# Fitting a minibinder to a tetratricopeptide repeat protein

The surface this binder covers is a mostly helical patch of phenylalanines and leucines, interspersed with serines and charged side chains. It belongs to a tetratricopeptide repeat protein from Flavobacterium sp. LM5. All structures and binding outcomes described here are computed predictions, not measurements.

Target sequence: MIQKLKYLLLLFFANSFLLFSATQSIDSISIYQEWSNYNTKINNYSKSVHFAKKALKYSQLSKNIEAQIEQNFLVGKLYFDLKNFTEASAYFEQSLQLSLGKASDLEK

Starting binder, 87 residues: MDELLDFLAKVLKALDEDVERAPTDERRAIDAFRMFARREYRGLRRASLDDDDDDDDDIRAAIAAILRMLERIRRELRRRRRRRRRR

Backbone model:
Amino acid sequence: MIQKLKYLLLLFFANSFLLFSATQSIDSISIYQEWSNYNTKINNYSKSVHFAKKALKYSQLSKNIEAQIEQNFLVGKLYFDLKNFTEASAYFEQSLQLSLGKASDLEK
Amino acid sequence: MDELLDFLAKVLKALDEDVERAPTDERRAIDAFRMFARREYRGLRRASLDDDDDDDDDIRAAIAAILRMLERIRRELRRRRRRRRRR
Repeated sequence: MIQKLKYLLLLFFANSFLLFSATQSIDSISIYQEWSNYNTKINNYSKSVHFAKKALKYSQLSKNIEAQIEQNFLVGKLYFDLKNFTEASAYFEQSLQLSLGKASDLEK
Repeated sequence: MDELLDFLAKVLKALDEDVERAPTDERRAIDAFRMFARREYRGLRRASLDDDDDDDDDIRAAIAAILRMLERIRRELRRRRRRRRRR
């Protein structure tokens, strides 16, 4: 009886941990996006790039393909606005490859 | 400069035609890129009217980056259309 209650508590904590981790990942993308946008607004482009890349990193950790498409595109846009066209092209290509790959999966 | 911008405008129009022949999922996949490219084209056209020629190299590089992205998209859409016609 006590043994089964112990296992139920462990399952509860495991499920809560998984839900908490998922929530943290989503919040991290949004938080870093807002910090990037704020730094762009105040013309601190070094920090703007830094936080944009963090938002991208968390989109990759979430394994959410739509988030990765969006964050790669936003990093590319930021580099484009900064006239770093080599980096802009690399991130746009990554975003485009993911977006077109998603379409290819649906066409089968 | 005006010639490059006119060419970019022609590529954007040609991409619109390629997109109209593509399935909905492919159109959705490139919608953000088309909107971005058209917005940047309008901004680059405005910037090209400025007397400050210090920006000309930057404008040319921006046009080149947009053209590379658009032609990459067009090549892929045409390749996918060829494969569908063979199936």

The binder meets the target with its second and third helices. Helix 2 lays Phe33 and Phe36 against target Phe73 and Phe92, while helix 3 runs from target Lys83 and Phe85 past Leu96 to Leu100. Each variant makes one or more swaps in the working design, the best binder so far, and is compared with it. Swaps always refer to binder positions.

## Along helix 3 and its neighbours

Is the binder predicted to be weaker or stronger with A29G+D55N+I66T+R72Q? Far weaker. In the working design, Ala29 makes a backbone hydrogen bond to target Ser99, Ile66 rests on target Phe80, Arg72 forms a salt bridge with target Glu93, and Asp55 only grazes target Lys83. The variant cannot be placed reliably. A more flexible helix, a more polar position 66 and a missing charge could all contribute.

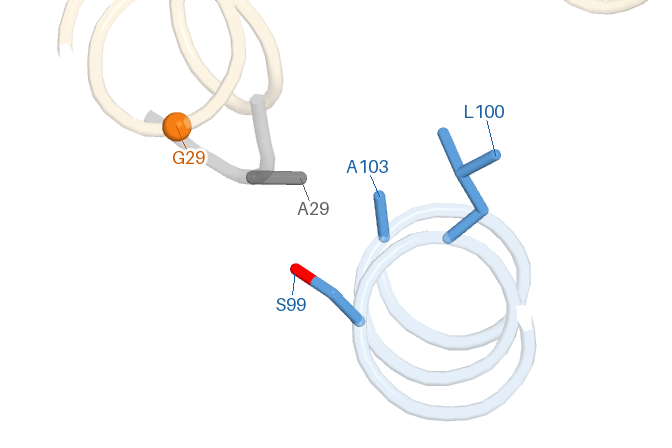
A29G overlaid on the earlier pose near target Ser99, Leu100 and Ala103, with the old residue gray, the new one orange and the target's residues blue. Only one of the repeated predictions is pictured each time, with dashes for its possible hydrogen bonds; the description keeps to bonds found in a majority of the models.

Would the E76F variant be preferred over the working design? No, its predicted binding is far worse. Glu76 on helix 3 lies against target Leu100. Phenylalanine might seem a natural partner for leucine, yet no dependable binding position emerges. The rigid ring may be too bulky here.

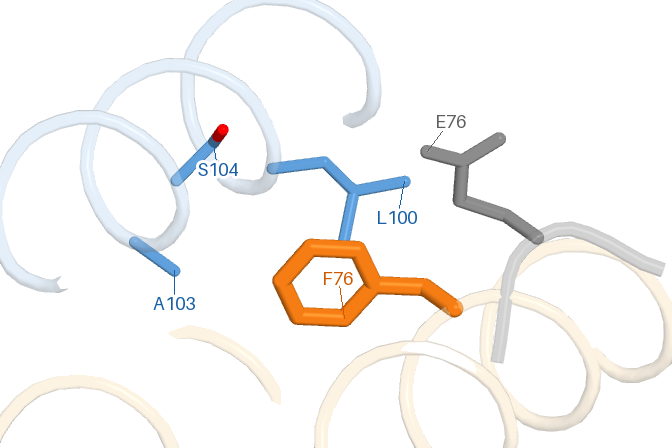
E76F beside target Leu100, Ala103 and Ser104.

Does A62V hurt predicted binding? Yes, severely. The methyl group of Ala62 on helix 3 nestles against target Phe80 and Phe85, and with valine the binder's placement becomes uncertain. There is probably too little room for a branched side chain, however hydrophobic.

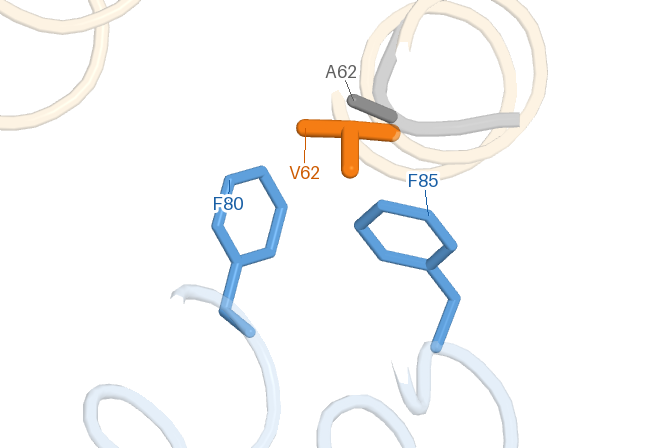
A62V overlaid on the earlier pose, with target Phe80 and Phe85.

Is modelled binding worse or better with R80Q? Much worse. Arg80, late in helix 3, lies against target Leu100 and hydrogen-bonds to its backbone. Glutamine can also donate hydrogen bonds, but it is shorter and uncharged. It may fail to reach, although the variant's pose is too uncertain to tell.

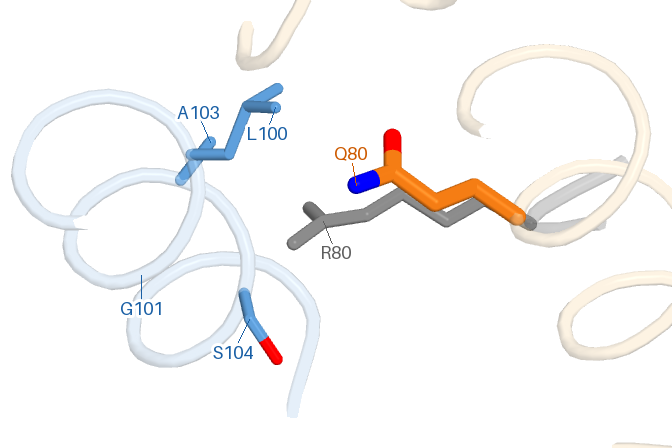
R80Q overlaid on the earlier pose, with target Leu100, Gly101 and Ser104.

## Around the target's phenylalanines

Is the binder expected to be weaker or stronger with F36N+E40A+A61I+R80E? Far weaker. Phe36 on helix 2 normally touches target Phe73, Lys77, Phe80 and Phe92, while Glu40, Ala61 and Arg80 meet target Phe80, Phe85 and Leu100, respectively. No trustworthy complex emerges after the swaps. Losing the aromatic ring and reversing the charge at position 80 are both plausible costs, but they cannot be separated from the rest.

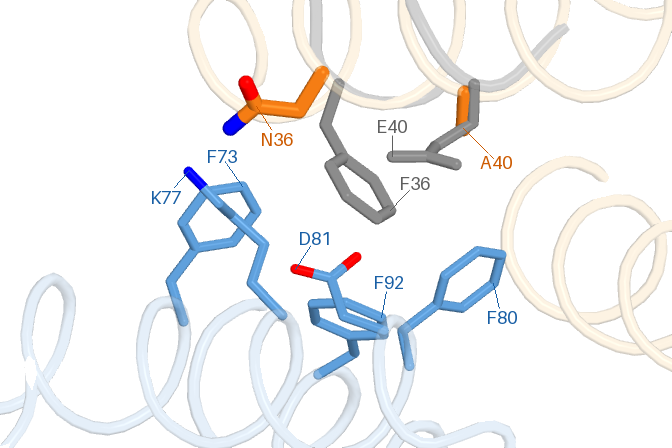
F36N+E40A overlaid on the earlier pose, with target Phe73, Lys77, Phe80, Asp81 and Phe92.

Would A61Q+A65V be preferred for engaging the target? Yes, it is predicted to bind better, and it becomes the working design. Both helix 3 alanines touch target Phe85. Gln61 keeps that contact, and Val65 extends it to target Phe80, Ser89 and Phe92. Elsewhere, Met69 gains target Leu96, while Asp25 leaves target Ala103 and Phe33 leaves target Ser95. Valine seems to fill spare room among the rings, though neither swap is tested alone.

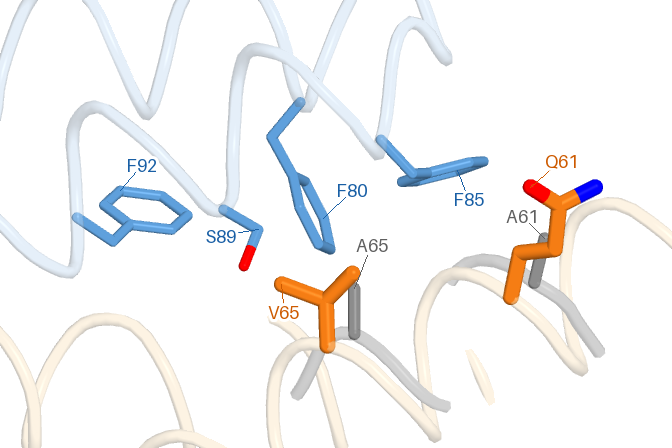
A61Q+A65V among target Phe80, Phe85, Ser89 and Phe92.

Does A62V hurt predicted binding now that Gln61 and Val65 are in place? Yes, badly again. Ala62 still sits against target Phe80 and Phe85, and the variant has no reliable pose. The same swap that is accepted a helical turn away apparently crowds this spot.

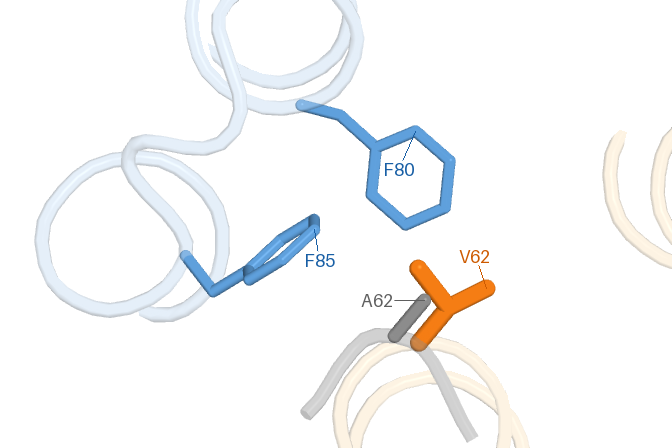
A62V next to target Phe80 and Phe85.

## The middle and ends of the contact strip

Is computed binding worse or better with A29S+M69N+E76I+R80K? Far worse. Before the swaps, Ala29 meets target Ser99, Met69 spans target Phe92, Glu93 and Leu96, and Glu76 and Arg80 both touch target Leu100. The new contacts cannot be read with confidence. A short, polar asparagine seems a poor substitute for methionine on this oily patch, but any of the swaps may share the blame.

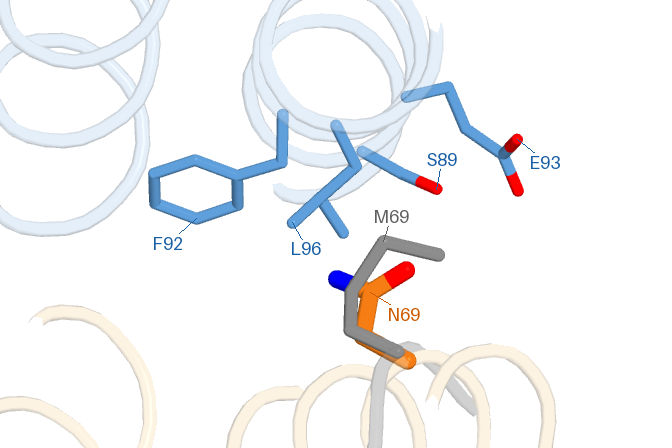
M69N overlaid on the earlier pose, with target Phe92, Glu93 and Leu96.

Does the binder come out weaker or stronger with D25N+D58A+Q61N+R84I? Much weaker, by prediction. Ala58 still touches target Lys83 but cannot form the salt bridge that Asp58 makes. Asn25 gives up target Leu106, Asn61 stays on target Phe85, and Ile84 loses a glancing contact with target Glu107. Ala29 also parts from target Ser99, and Arg80 from target Ser104. Together, these changes suggest loosening at both ends of the interface.

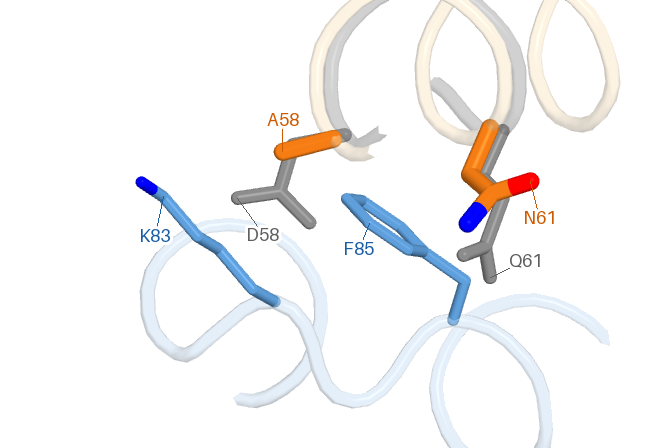
D58A+Q61N beside target Lys83 and Phe85.

Would M69K be preferred over the working design? No, the working design is expected to bind far better. Met69, midway along helix 3, lies across target Phe92, Glu93 and Leu96. Lysine could in principle pair with that glutamate, but no convincing pose appears. Placing a charge against the hydrophobic neighbours probably costs more than pairing would repay.

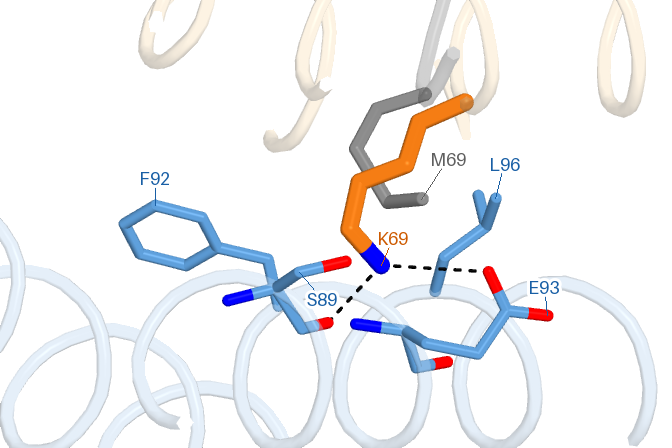
M69K facing target Ser89, Phe92, Glu93 and Leu96.

Does A62V+R80Y hurt modelled binding? Yes, greatly. The swaps replace the small residue against target Phe80 and Phe85 and the arginine bonded to the backbone of target Leu100, leaving the pose in doubt. Since A62V is already damaging alone, this says little about tyrosine.

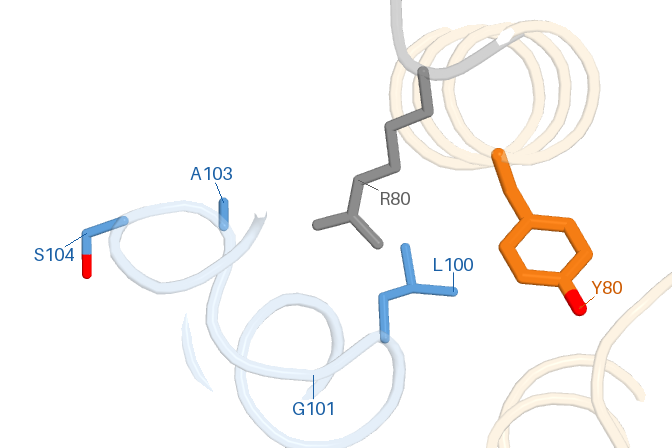
R80Y near target Leu100, Gly101, Ala103 and Ser104.

## Where helix 2 meets the aromatic patch

Is predicted binding worse or better with F36Y? Worse. Tyr36 keeps the contacts that Phe36 makes with target Phe73, Lys77 and Phe92, but loses target Phe80. Elsewhere, Phe33 regains target Ser95 and Arg80 leaves target Ser104. The added hydroxyl may suit these largely nonpolar surroundings poorly and shift the ring.

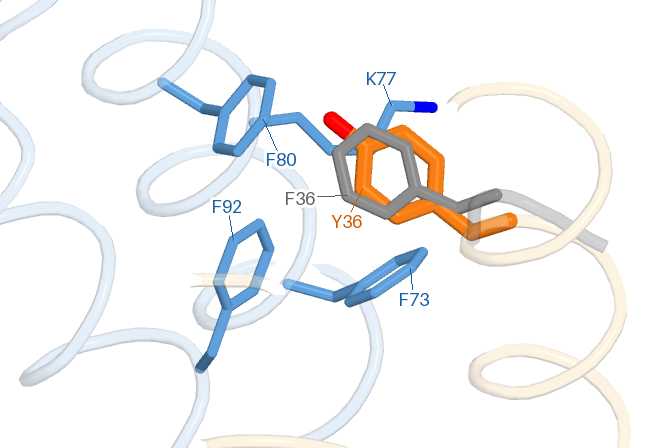
F36Y among target Phe73, Lys77, Phe80 and Phe92.

Is the binder predicted to be weaker or stronger with F36W? Stronger, and the swap joins the working design. Like the phenylalanine it replaces, Trp36 touches target Phe73, Lys77, Phe80 and Phe92, and its broader ring may cover them more fully. Binder Arg39 also no longer sits close to target Lys77, which could ease repulsion between their positive charges.

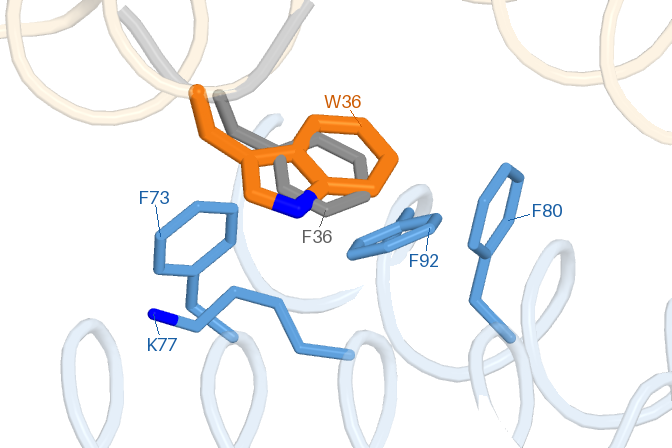
F36W among target Phe73, Lys77, Phe80 and Phe92.

## Across both contact helices

Would F33M+E40V+Q61E+R80S be preferred for engaging the target? No, its computed binding is far poorer. In the working design, Phe33 touches target Phe73, Phe92 and Leu96, Glu40 and Gln61 rest on target Phe80 and Phe85, and Arg80 bonds to target Leu100. The variant has no clear placement. Losing a flat ring at position 33 or long reach at position 80 may matter, but neither is isolated.

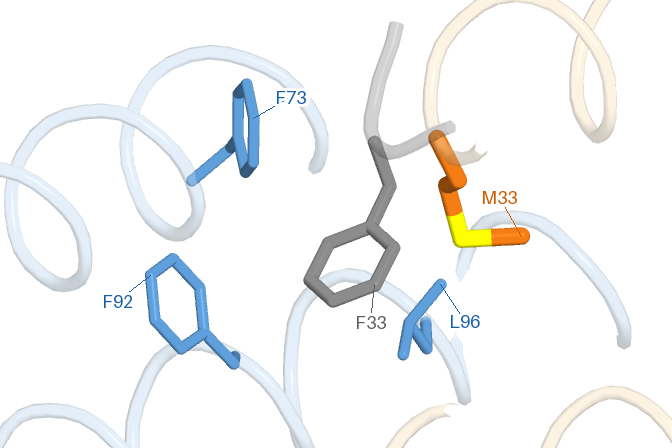
F33M overlaid on the earlier pose, with target Phe73, Phe92 and Leu96.

Does A62V+R72G+E76R+R83K hurt predicted binding? Yes, heavily. Arg72 and Arg83 form salt bridges with target Glu93 and Glu107, and Glu76 leans on target Leu100. Glycine cannot keep a salt bridge and tends to destabilize helices. However, the new pose is unreliable, and valine beside target Phe80 and Phe85 could explain the drop by itself.

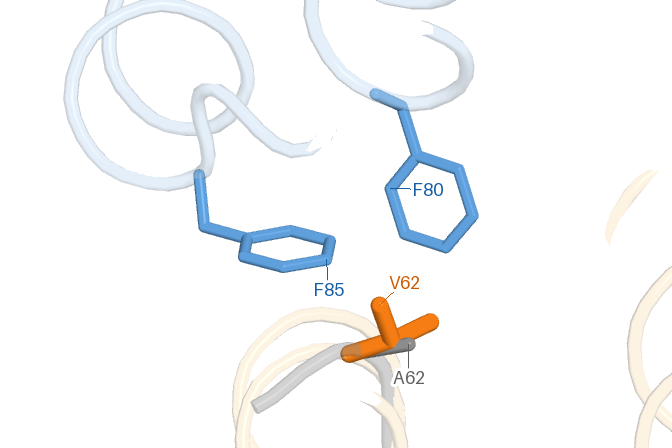
A62V overlaid on the earlier pose, with target Phe80 and Phe85.

Is modelled binding worse or better with A29L+E40H+Q61E+R80P? Far worse. Leu29 trades the contact and backbone hydrogen bond with target Ser99 for target Ile69, Phe73 and Leu96, and Ala32 settles against target Phe73. His40 stays on target Phe80 and replaces a likely repulsion from target Asp81 with a hydrogen bond, while Glu61 keeps target Phe85. Pro80 loses the bond to target Leu100 and may distort helix 3. The losses apparently outweigh the new contacts.

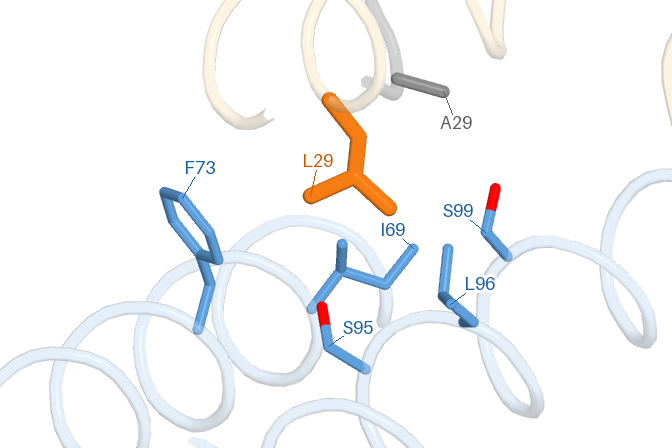
A29L with the old binder overlaid on the new pose, near target Ile69, Phe73, Leu96 and Ser99.

Is the binder expected to be weaker or stronger with V11A+D25V+A32P+I73M? Stronger, and these swaps are kept. Val25 on helix 2 retains target Ala103 and adds target Glu107, where shedding a negative charge may help. Met73 stays on target Leu96, Pro32 only brushes target Phe73 as alanine does, and position 11 on helix 1 makes no lasting contact either way. Arg72 and Arg80 gain packing against target Leu96 and Leu100, though Arg39 returns near target Lys77. No single swap can take the credit.

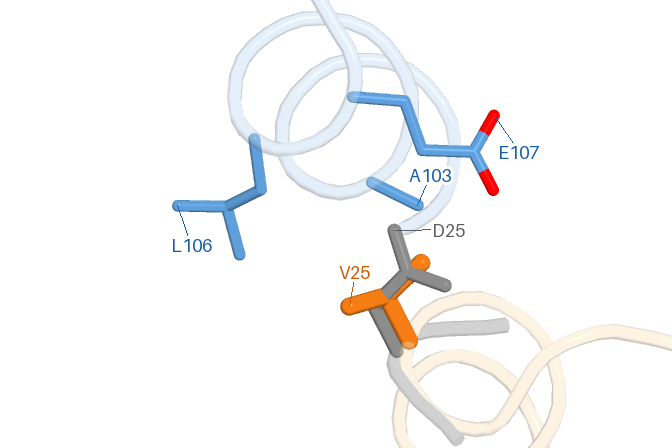
D25V beside target Ala103, Leu106 and Glu107.

## The whole interface

The best design overall has this sequence: MDELLDFLAKALKALDEDVERAPTVERRAIDPFRMWARREYRGLRRASLDDDDDDDDDIRQAIAVILRMLERMRRELRRRRRRRRRR

It carries V11A+D25V+A32P+F36W+A61Q+A65V+I73M, has a confidently modelled interface, and is predicted to bind far better than the start.

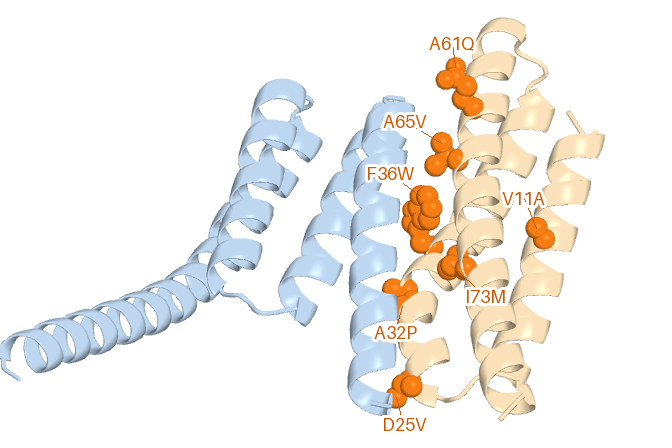
The final complex, with the target pale blue, the binder pale orange and side chains that differ from the start as orange spheres.

What does this target want from a binder? The predictions favor hydrophobic side chains sized to fit its phenylalanines and leucines. At binder position 36, tryptophan is preferred to phenylalanine, and phenylalanine to tyrosine. Position 62 favors small alanine over valine, and position 69 favors methionine over lysine. Binder Phe33, Val65, Ile66 and Met73 complete this core, though their evidence comes from combined swaps.

Around the core, the predictions favor keeping the long hydrogen-bond donor Arg80 at the backbone of target Leu100, with Glu76 alongside. The better designs also keep Ala29 against target Ser99, and the salt bridges from Asp58 and Arg72 to target Lys83 and Glu93. The clearest things to avoid are valine at 62, a positive charge at 69, phenylalanine at 76 and a shorter side chain at 80.